A protein surface that sets acidic side chains beside uncharged loops poses a mixed chemical problem: a binder must complement the charges and also replace the water around exposed backbone and rings. The target here, an HMA domain-containing protein from Streptomyces, offered such a site. Every structure and binding outcome described below was computed, and none was measured.

The target sequence was: MVENSSCCTPEASRQSGGTDVEVGAVTTTYRVTGMTCGHCEGAVSAEIGELAGVSSVQAIAATGLVTVTSKAPLDEESVRAAVDEAGYELVGQSA

The starting design, a 93-residue minibinder, was: SPELALREFKRIVDDNMDLIRELNKEKMKAKKSGDEARKERLIEIARESIRDLKRSRKEFKALGISSDEAEKADKDAKAAKRMYHKILDDLEN

A model of the two together, with the target as the first chain:
Amino acid sequence: MVENSSCCTPEASRQSGGTDVEVGAVTTTYRVTGMTCGHCEGAVSAEIGELAGVSSVQAIAATGLVTVTSKAPLDEESVRAAVDEAGYELVGQSA
Amino acid sequence: SPELALREFKRIVDDNMDLIRELNKEKMKAKKSGDEARKERLIEIARESIRDLKRSRKEFKALGISSDEAEKADKDAKAAKRMYHKILDDLEN
């Protein structure tokens, strides 16, 4: 059904598998200031989610922590730009 | 010119701050009355304003103006985006 080309990245095994998570995943947690509500979480998640290789983002305003799952470690300045675009500020990496 | 571009961007930010003040007033009226149609109109206005501000901010930042005034204007634009997000949250919750 799905015409998943083997040349379509690490998805070479996707003829039997499904997502980028199945190939491998890195989880990184960032500290972000300025998030005060659910829409704030959504804005940050959307911008980071547009970065190449990101499969999931969980932003939690109550803690200021943003957990990102990606194929490989993200360039921190790319994450900073995405957070800035959403209207917030990346303080650093928690873990 | 850089001076004109900065002045224009500052005006855009000020206009958004005025709209945010008006949206907050209208939000309170809509929540008090339970007027769901008004709530939906306010949500759409806020979302459109966020998209417009994102475009204006992107265009302004592309000019590469490096000054305290440009940095403050951009900081204020980011604050406006956060204020719109808060309005949307209040309207949808």

In the starting model, binder helix 2 faced the acids. Its Lys54 formed a salt bridge with target Glu47, Arg57 with target Asp84 and Glu85, and Lys61 with target Asp84. Binder helix 3 ran from those acids across the target's Gly87 and Tyr88 to its Cys37 and His39. Each design was compared with the parent sequence, meaning the best one at that point.

The sequence containing p.His85Asn was predicted to bind far more loosely. Binder His85, on helix 3, had rested against target Ala43 and Tyr88 and hydrogen-bonded to the tyrosine. With asparagine, no reliable complex emerged, which suggested that this parent depended on the ring's packing or reach.

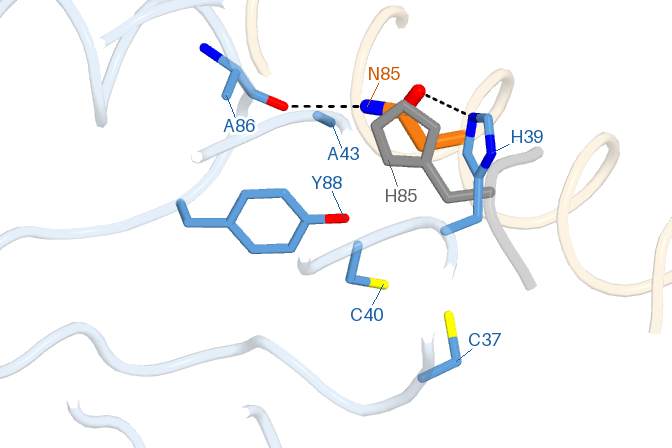
The swap p.His85Asn, with the old side chain in gray, the new one in orange, and target residues including Ala43 and Tyr88 in blue. Each close-up shows one of several predicted models, with close polar atoms joined by dashes; some don't hold up in repeat predictions, and the text doesn't count them.

With p.Glu92Tyr in place, predicted binding fell steeply. Binder Glu92, near the end of helix 3, had lain against target His39 and formed a hydrogen bond with it. The tyrosine variant could not be placed with confidence, so an aromatic ring apparently did not compensate for the carboxylate in this setting.

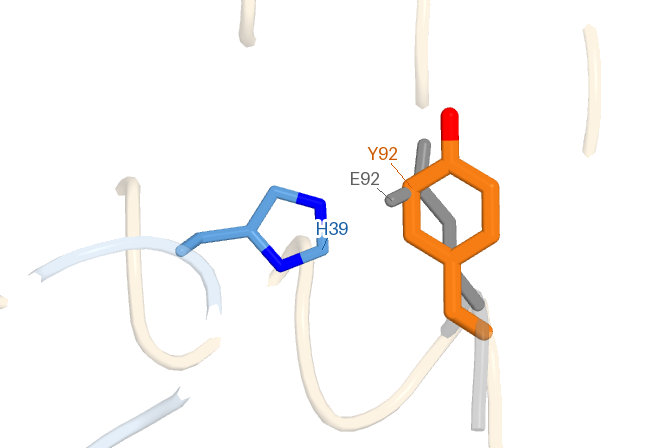
The swap p.Glu92Tyr beside target His39.

In the model, p.Glu92Gly rendered the binder much less sticky toward the target. Glycine removed the side chain that had reached target His39, and the binding mode became uncertain. Its flexibility may also have frayed the end of the helix.

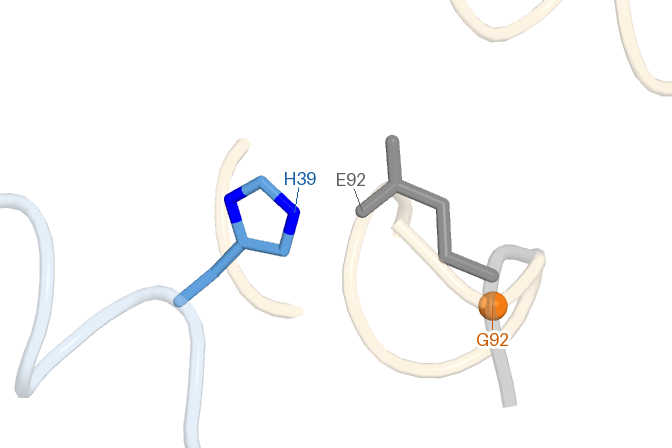
The swap p.Glu92Gly, overlaid on the parent's pose, with target His39.

The short version for p.Asp89Leu was a prediction of far worse binding. Binder Asp89, on helix 3, had nestled against target Cys37 and His39 while hydrogen-bonding to the backbone of target Gly38. Leucine has a similar branched shape but cannot accept a hydrogen bond, a plausible reason why no dependable arrangement was found.

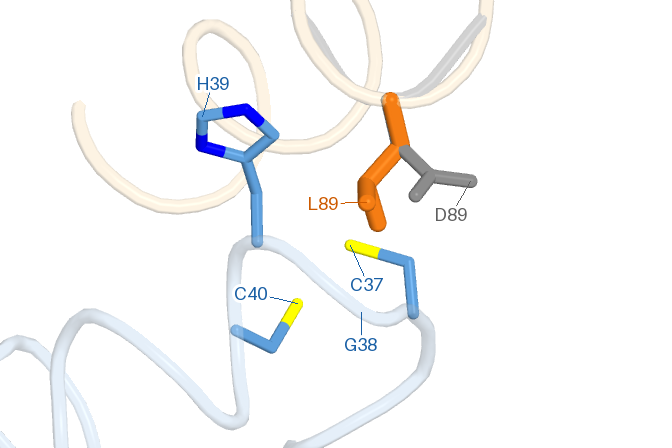
The swap p.Asp89Leu, overlaid on the parent's pose, with target Cys37, Gly38, His39 and Cys40.

For p.Glu92Met, the computed result was a large regression from the parent sequence. Methionine offered length and flexibility, but it was a poor substitute for glutamate as a hydrogen-bond partner of target His39. The complex was unresolved, and this parent seemed to need the polar contact.

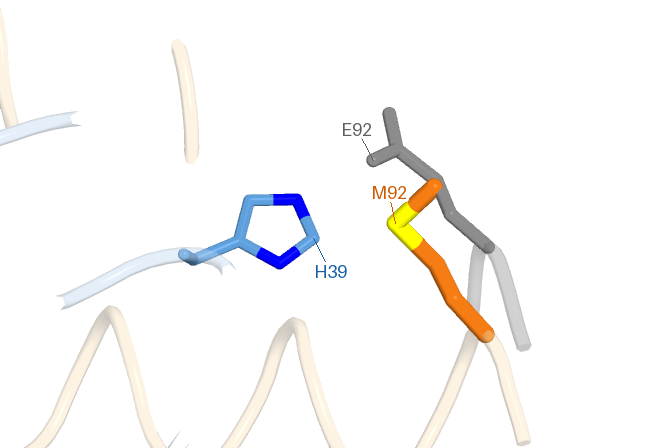
The swap p.Glu92Met beside target His39.

The sequence containing p.Lys54Asn was expected to hold the target far more loosely. On helix 2, binder Lys54 had paired with target Glu47 and leaned on target Glu85. Asparagine, short and neutral, presumably could not sustain that pairing, although the model was too uncertain to show its contacts.

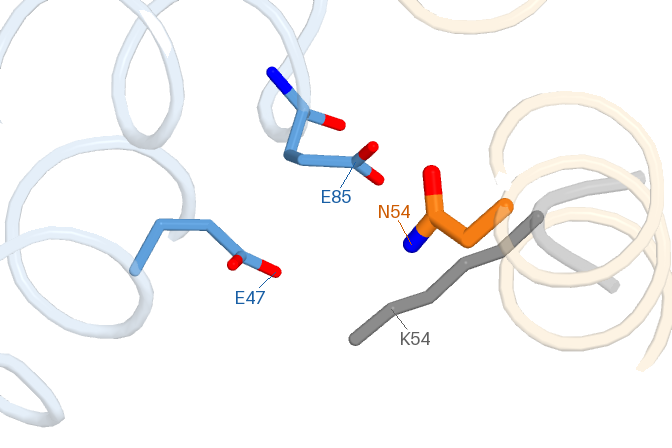
The swap p.Lys54Asn with target Glu47 and Glu85.

With p.Lys61Ser in place, modelled binding dropped sharply. Binder Lys61, farther along helix 2, had formed a salt bridge with target Asp84, and serine left the binder without a trustworthy placement. Binder Arg57 and Lys78 had engaged the same aspartate, but they apparently did not make Lys61 dispensable.

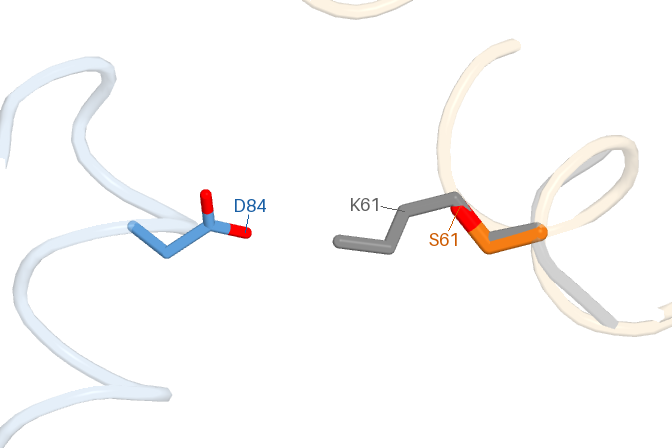
The swap p.Lys61Ser, overlaid on the parent's pose, with target Asp84.

In the prediction, p.His85Tyr made the binder far less sticky. Histidine had fitted against target Ala43 and Tyr88, whereas tyrosine gave no convincing fit. Aromatic character alone seemed insufficient, perhaps because the larger ring crowded the site or misplaced its polar group. The starting design remained the parent sequence.

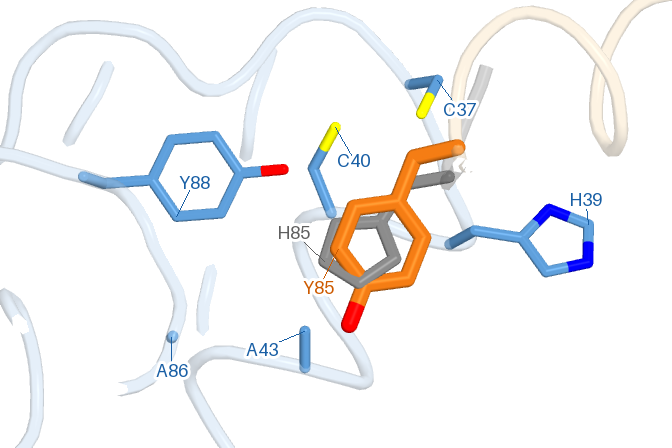
The swap p.His85Tyr among target residues including His39, Ala43 and Tyr88.

In brief, p.Lys58Arg gave better predicted binding. Binder Lys58, on helix 2, had made no persistent contact with the target, while arginine just grazed target Glu85. Elsewhere, binder Lys78 gained a hydrogen bond to the backbone of target Tyr88. Arginine's longer reach toward the acid may have helped, as may a small shift in how the binder sat. This swap was carried forward.

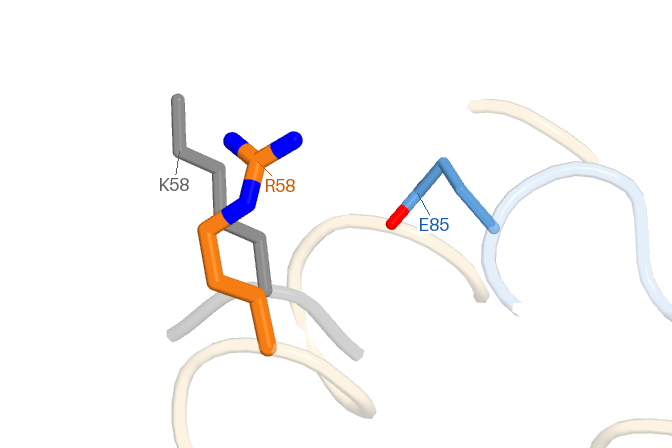
The swap p.Lys58Arg beside target Glu85.

For p.His85Asn on the Arg58 background, the prediction was a large step back from the parent sequence. Histidine had still packed against target Ala43 and Tyr88 and hydrogen-bonded to the latter, and replacing it again left the complex poorly defined. Binder Arg58 was evidently not enough to offset the loss.

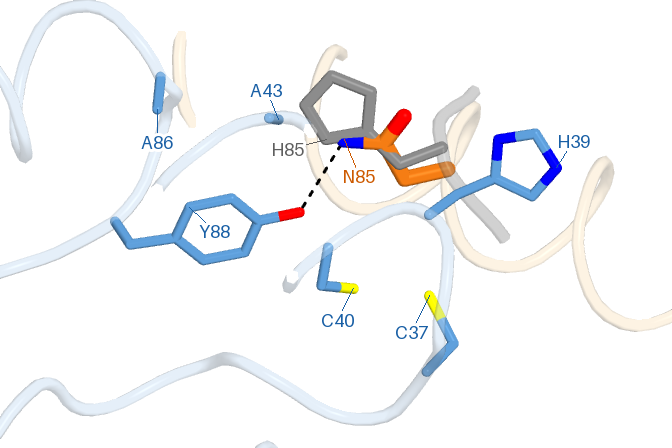
The swap p.His85Asn with target residues including Cys40, Ala43 and Tyr88.

The sequence containing p.Asp89Glu was computed to bind much more loosely. The charge was preserved, yet no credible binding geometry remained. Aspartate had sat close to target Cys37, Gly38 and His39, so an extra methylene probably pushed the carboxylate out of register with the backbone. Together with the leucine result, this suggested that both length and polarity mattered.

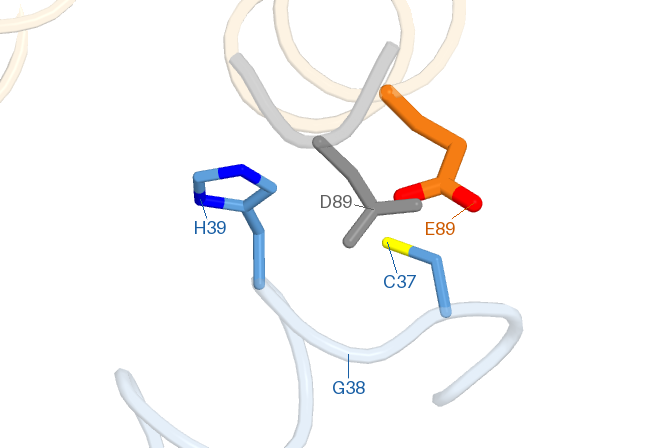
The swap p.Asp89Glu with target Cys37, Gly38 and His39.

With p.Lys81Leu in place, predicted binding rose greatly. Binder Lys81, on helix 3, had formed a salt bridge with target Glu85 and a hydrogen bond to its backbone. Leucine gave these up and settled against target Gly87, while binder His85 lost its hydrogen bond to target Tyr88. Because glycine has no side chain, a nonpolar group can lie directly over its backbone. Covering that patch may have been worth more than polar contacts that required stripping water from a lysine. Leu81 joined Arg58 in the parent sequence.

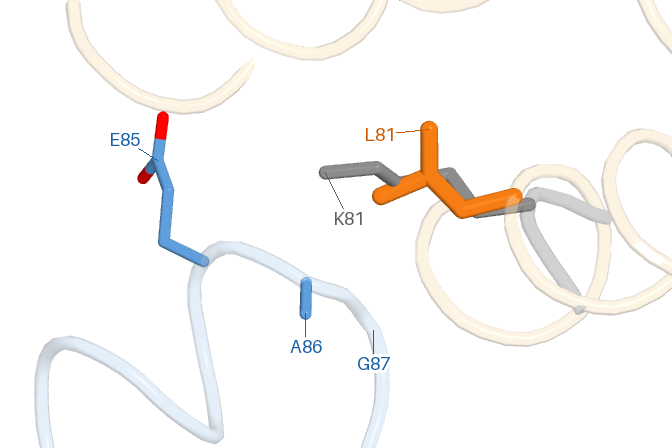
The swap p.Lys81Leu with target Glu85, Ala86 and Gly87.

Modelled on this parent, p.Glu92Tyr left the binder about as sticky as before. Tyrosine kept the packing against target His39 without glutamate's hydrogen bond, and binder Lys78 gained packing against target Asp84. The same swap had been very damaging in the starting design, so the interface with Arg58 and Leu81 seemed less reliant on that bond. The parent sequence was retained.

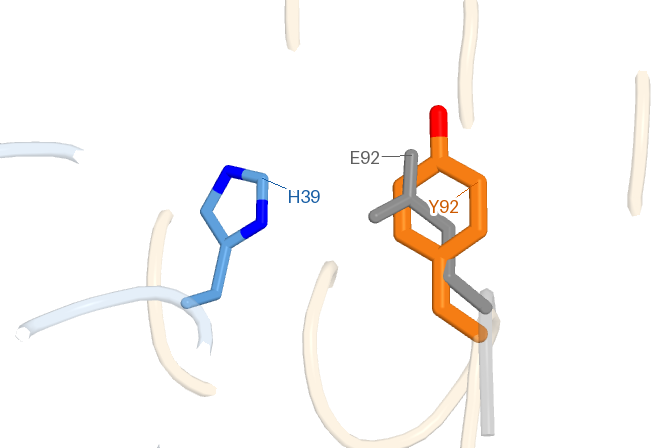
The swap p.Glu92Tyr next to target His39.

The short version for p.Asp68Ala was essentially no predicted change. Neither aspartate nor alanine at this helix 3 position made lasting contact with the target. Removing a negative charge away from the interface appeared to offer little, even against an acidic partner, and the swap was not kept.

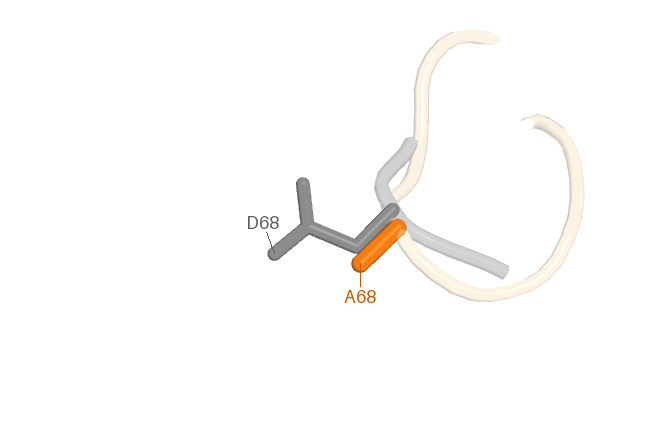
The swap p.Asp68Ala, with no target residue near enough to be drawn.

For p.His85Asn + p.Glu92Tyr, the computed result was an improvement on the parent sequence. Binder His85 had touched target Ala43 and Tyr88, whereas Asn85 lay against target His39 and hydrogen-bonded to target Tyr88. Binder Tyr92 kept the packing with target His39 but lost glutamate's hydrogen bond, and binder Arg82 gained contact with target Gly34.

Since p.Glu92Tyr alone had been neutral on this parent, asparagine appeared to make the difference, although it may have needed the tyrosine to do so. One reading was that histidine had been valuable while it hydrogen-bonded to target Tyr88. Once that bond disappeared with the arrival of Leu81, asparagine could restore it. Both swaps were carried forward.

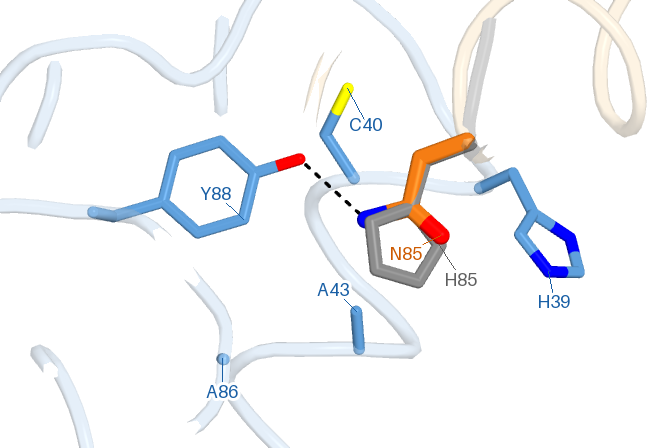
The swap p.His85Asn with target His39, Cys40, Ala43, Ala86 and Tyr88.

The sequence containing p.Lys54Arg was predicted to bind far more loosely. Binder Lys54 had maintained its salt bridge with target Glu47, and with arginine the binder had no well-defined position. Since asparagine had also fared badly, the site seemed to require lysine's slender shape as well as its charge, though the contacts did not reveal why.

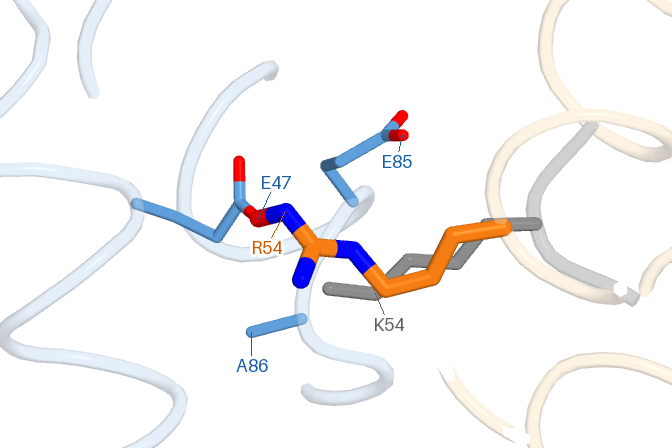
The swap p.Lys54Arg with target Glu47, Glu85 and Ala86.

The best design overall carried p.Lys58Arg + p.Lys81Leu + p.His85Asn + p.Glu92Tyr. Its interface was modelled with confidence, and it was predicted to bind far better than the starting design.

Its sequence was: SPELALREFKRIVDDNMDLIRELNKEKMKAKKSGDEARKERLIEIARESIRDLKRSRREFKALGISSDEAEKADKDAKAALRMYNKILDDLYN

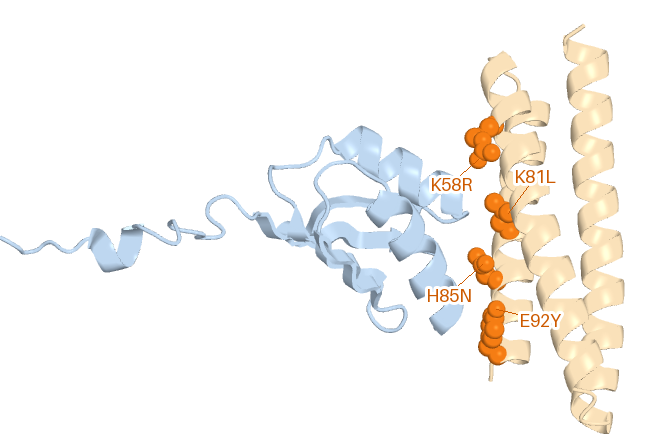
The whole final complex, with the target in pale blue, the binder in pale orange, and side chains that differ from the start as orange spheres.

Taken together, the predictions favored positive side chains facing the target's acids: binder Lys54 for Glu47, binder Arg58 for Glu85, and binder Lys61 for Asp84. Binder Arg57 and Lys78 also paired with target Asp84, and binder Arg82 lay along target Gly87 and Tyr88, but these were never varied. Over target Gly87, the models preferred nonpolar leucine at binder position 81, even at the cost of a salt bridge. Near target Gly38, they favored a short aspartate at binder position 89 to engage the backbone.

The preferences at binder positions 85 and 92 depended on context. Histidine and glutamate fared best in the starting design, while asparagine with tyrosine did better once Arg58 and Leu81 were present. The predictions argued against short neutral side chains at binder positions 54 and 61, tyrosine at 85, leucine at 89 and, in the starting design, glycine or methionine at 92. They also disfavored arginine at 54 and glutamate at 89, where keeping the charge was not enough without the matching length and shape.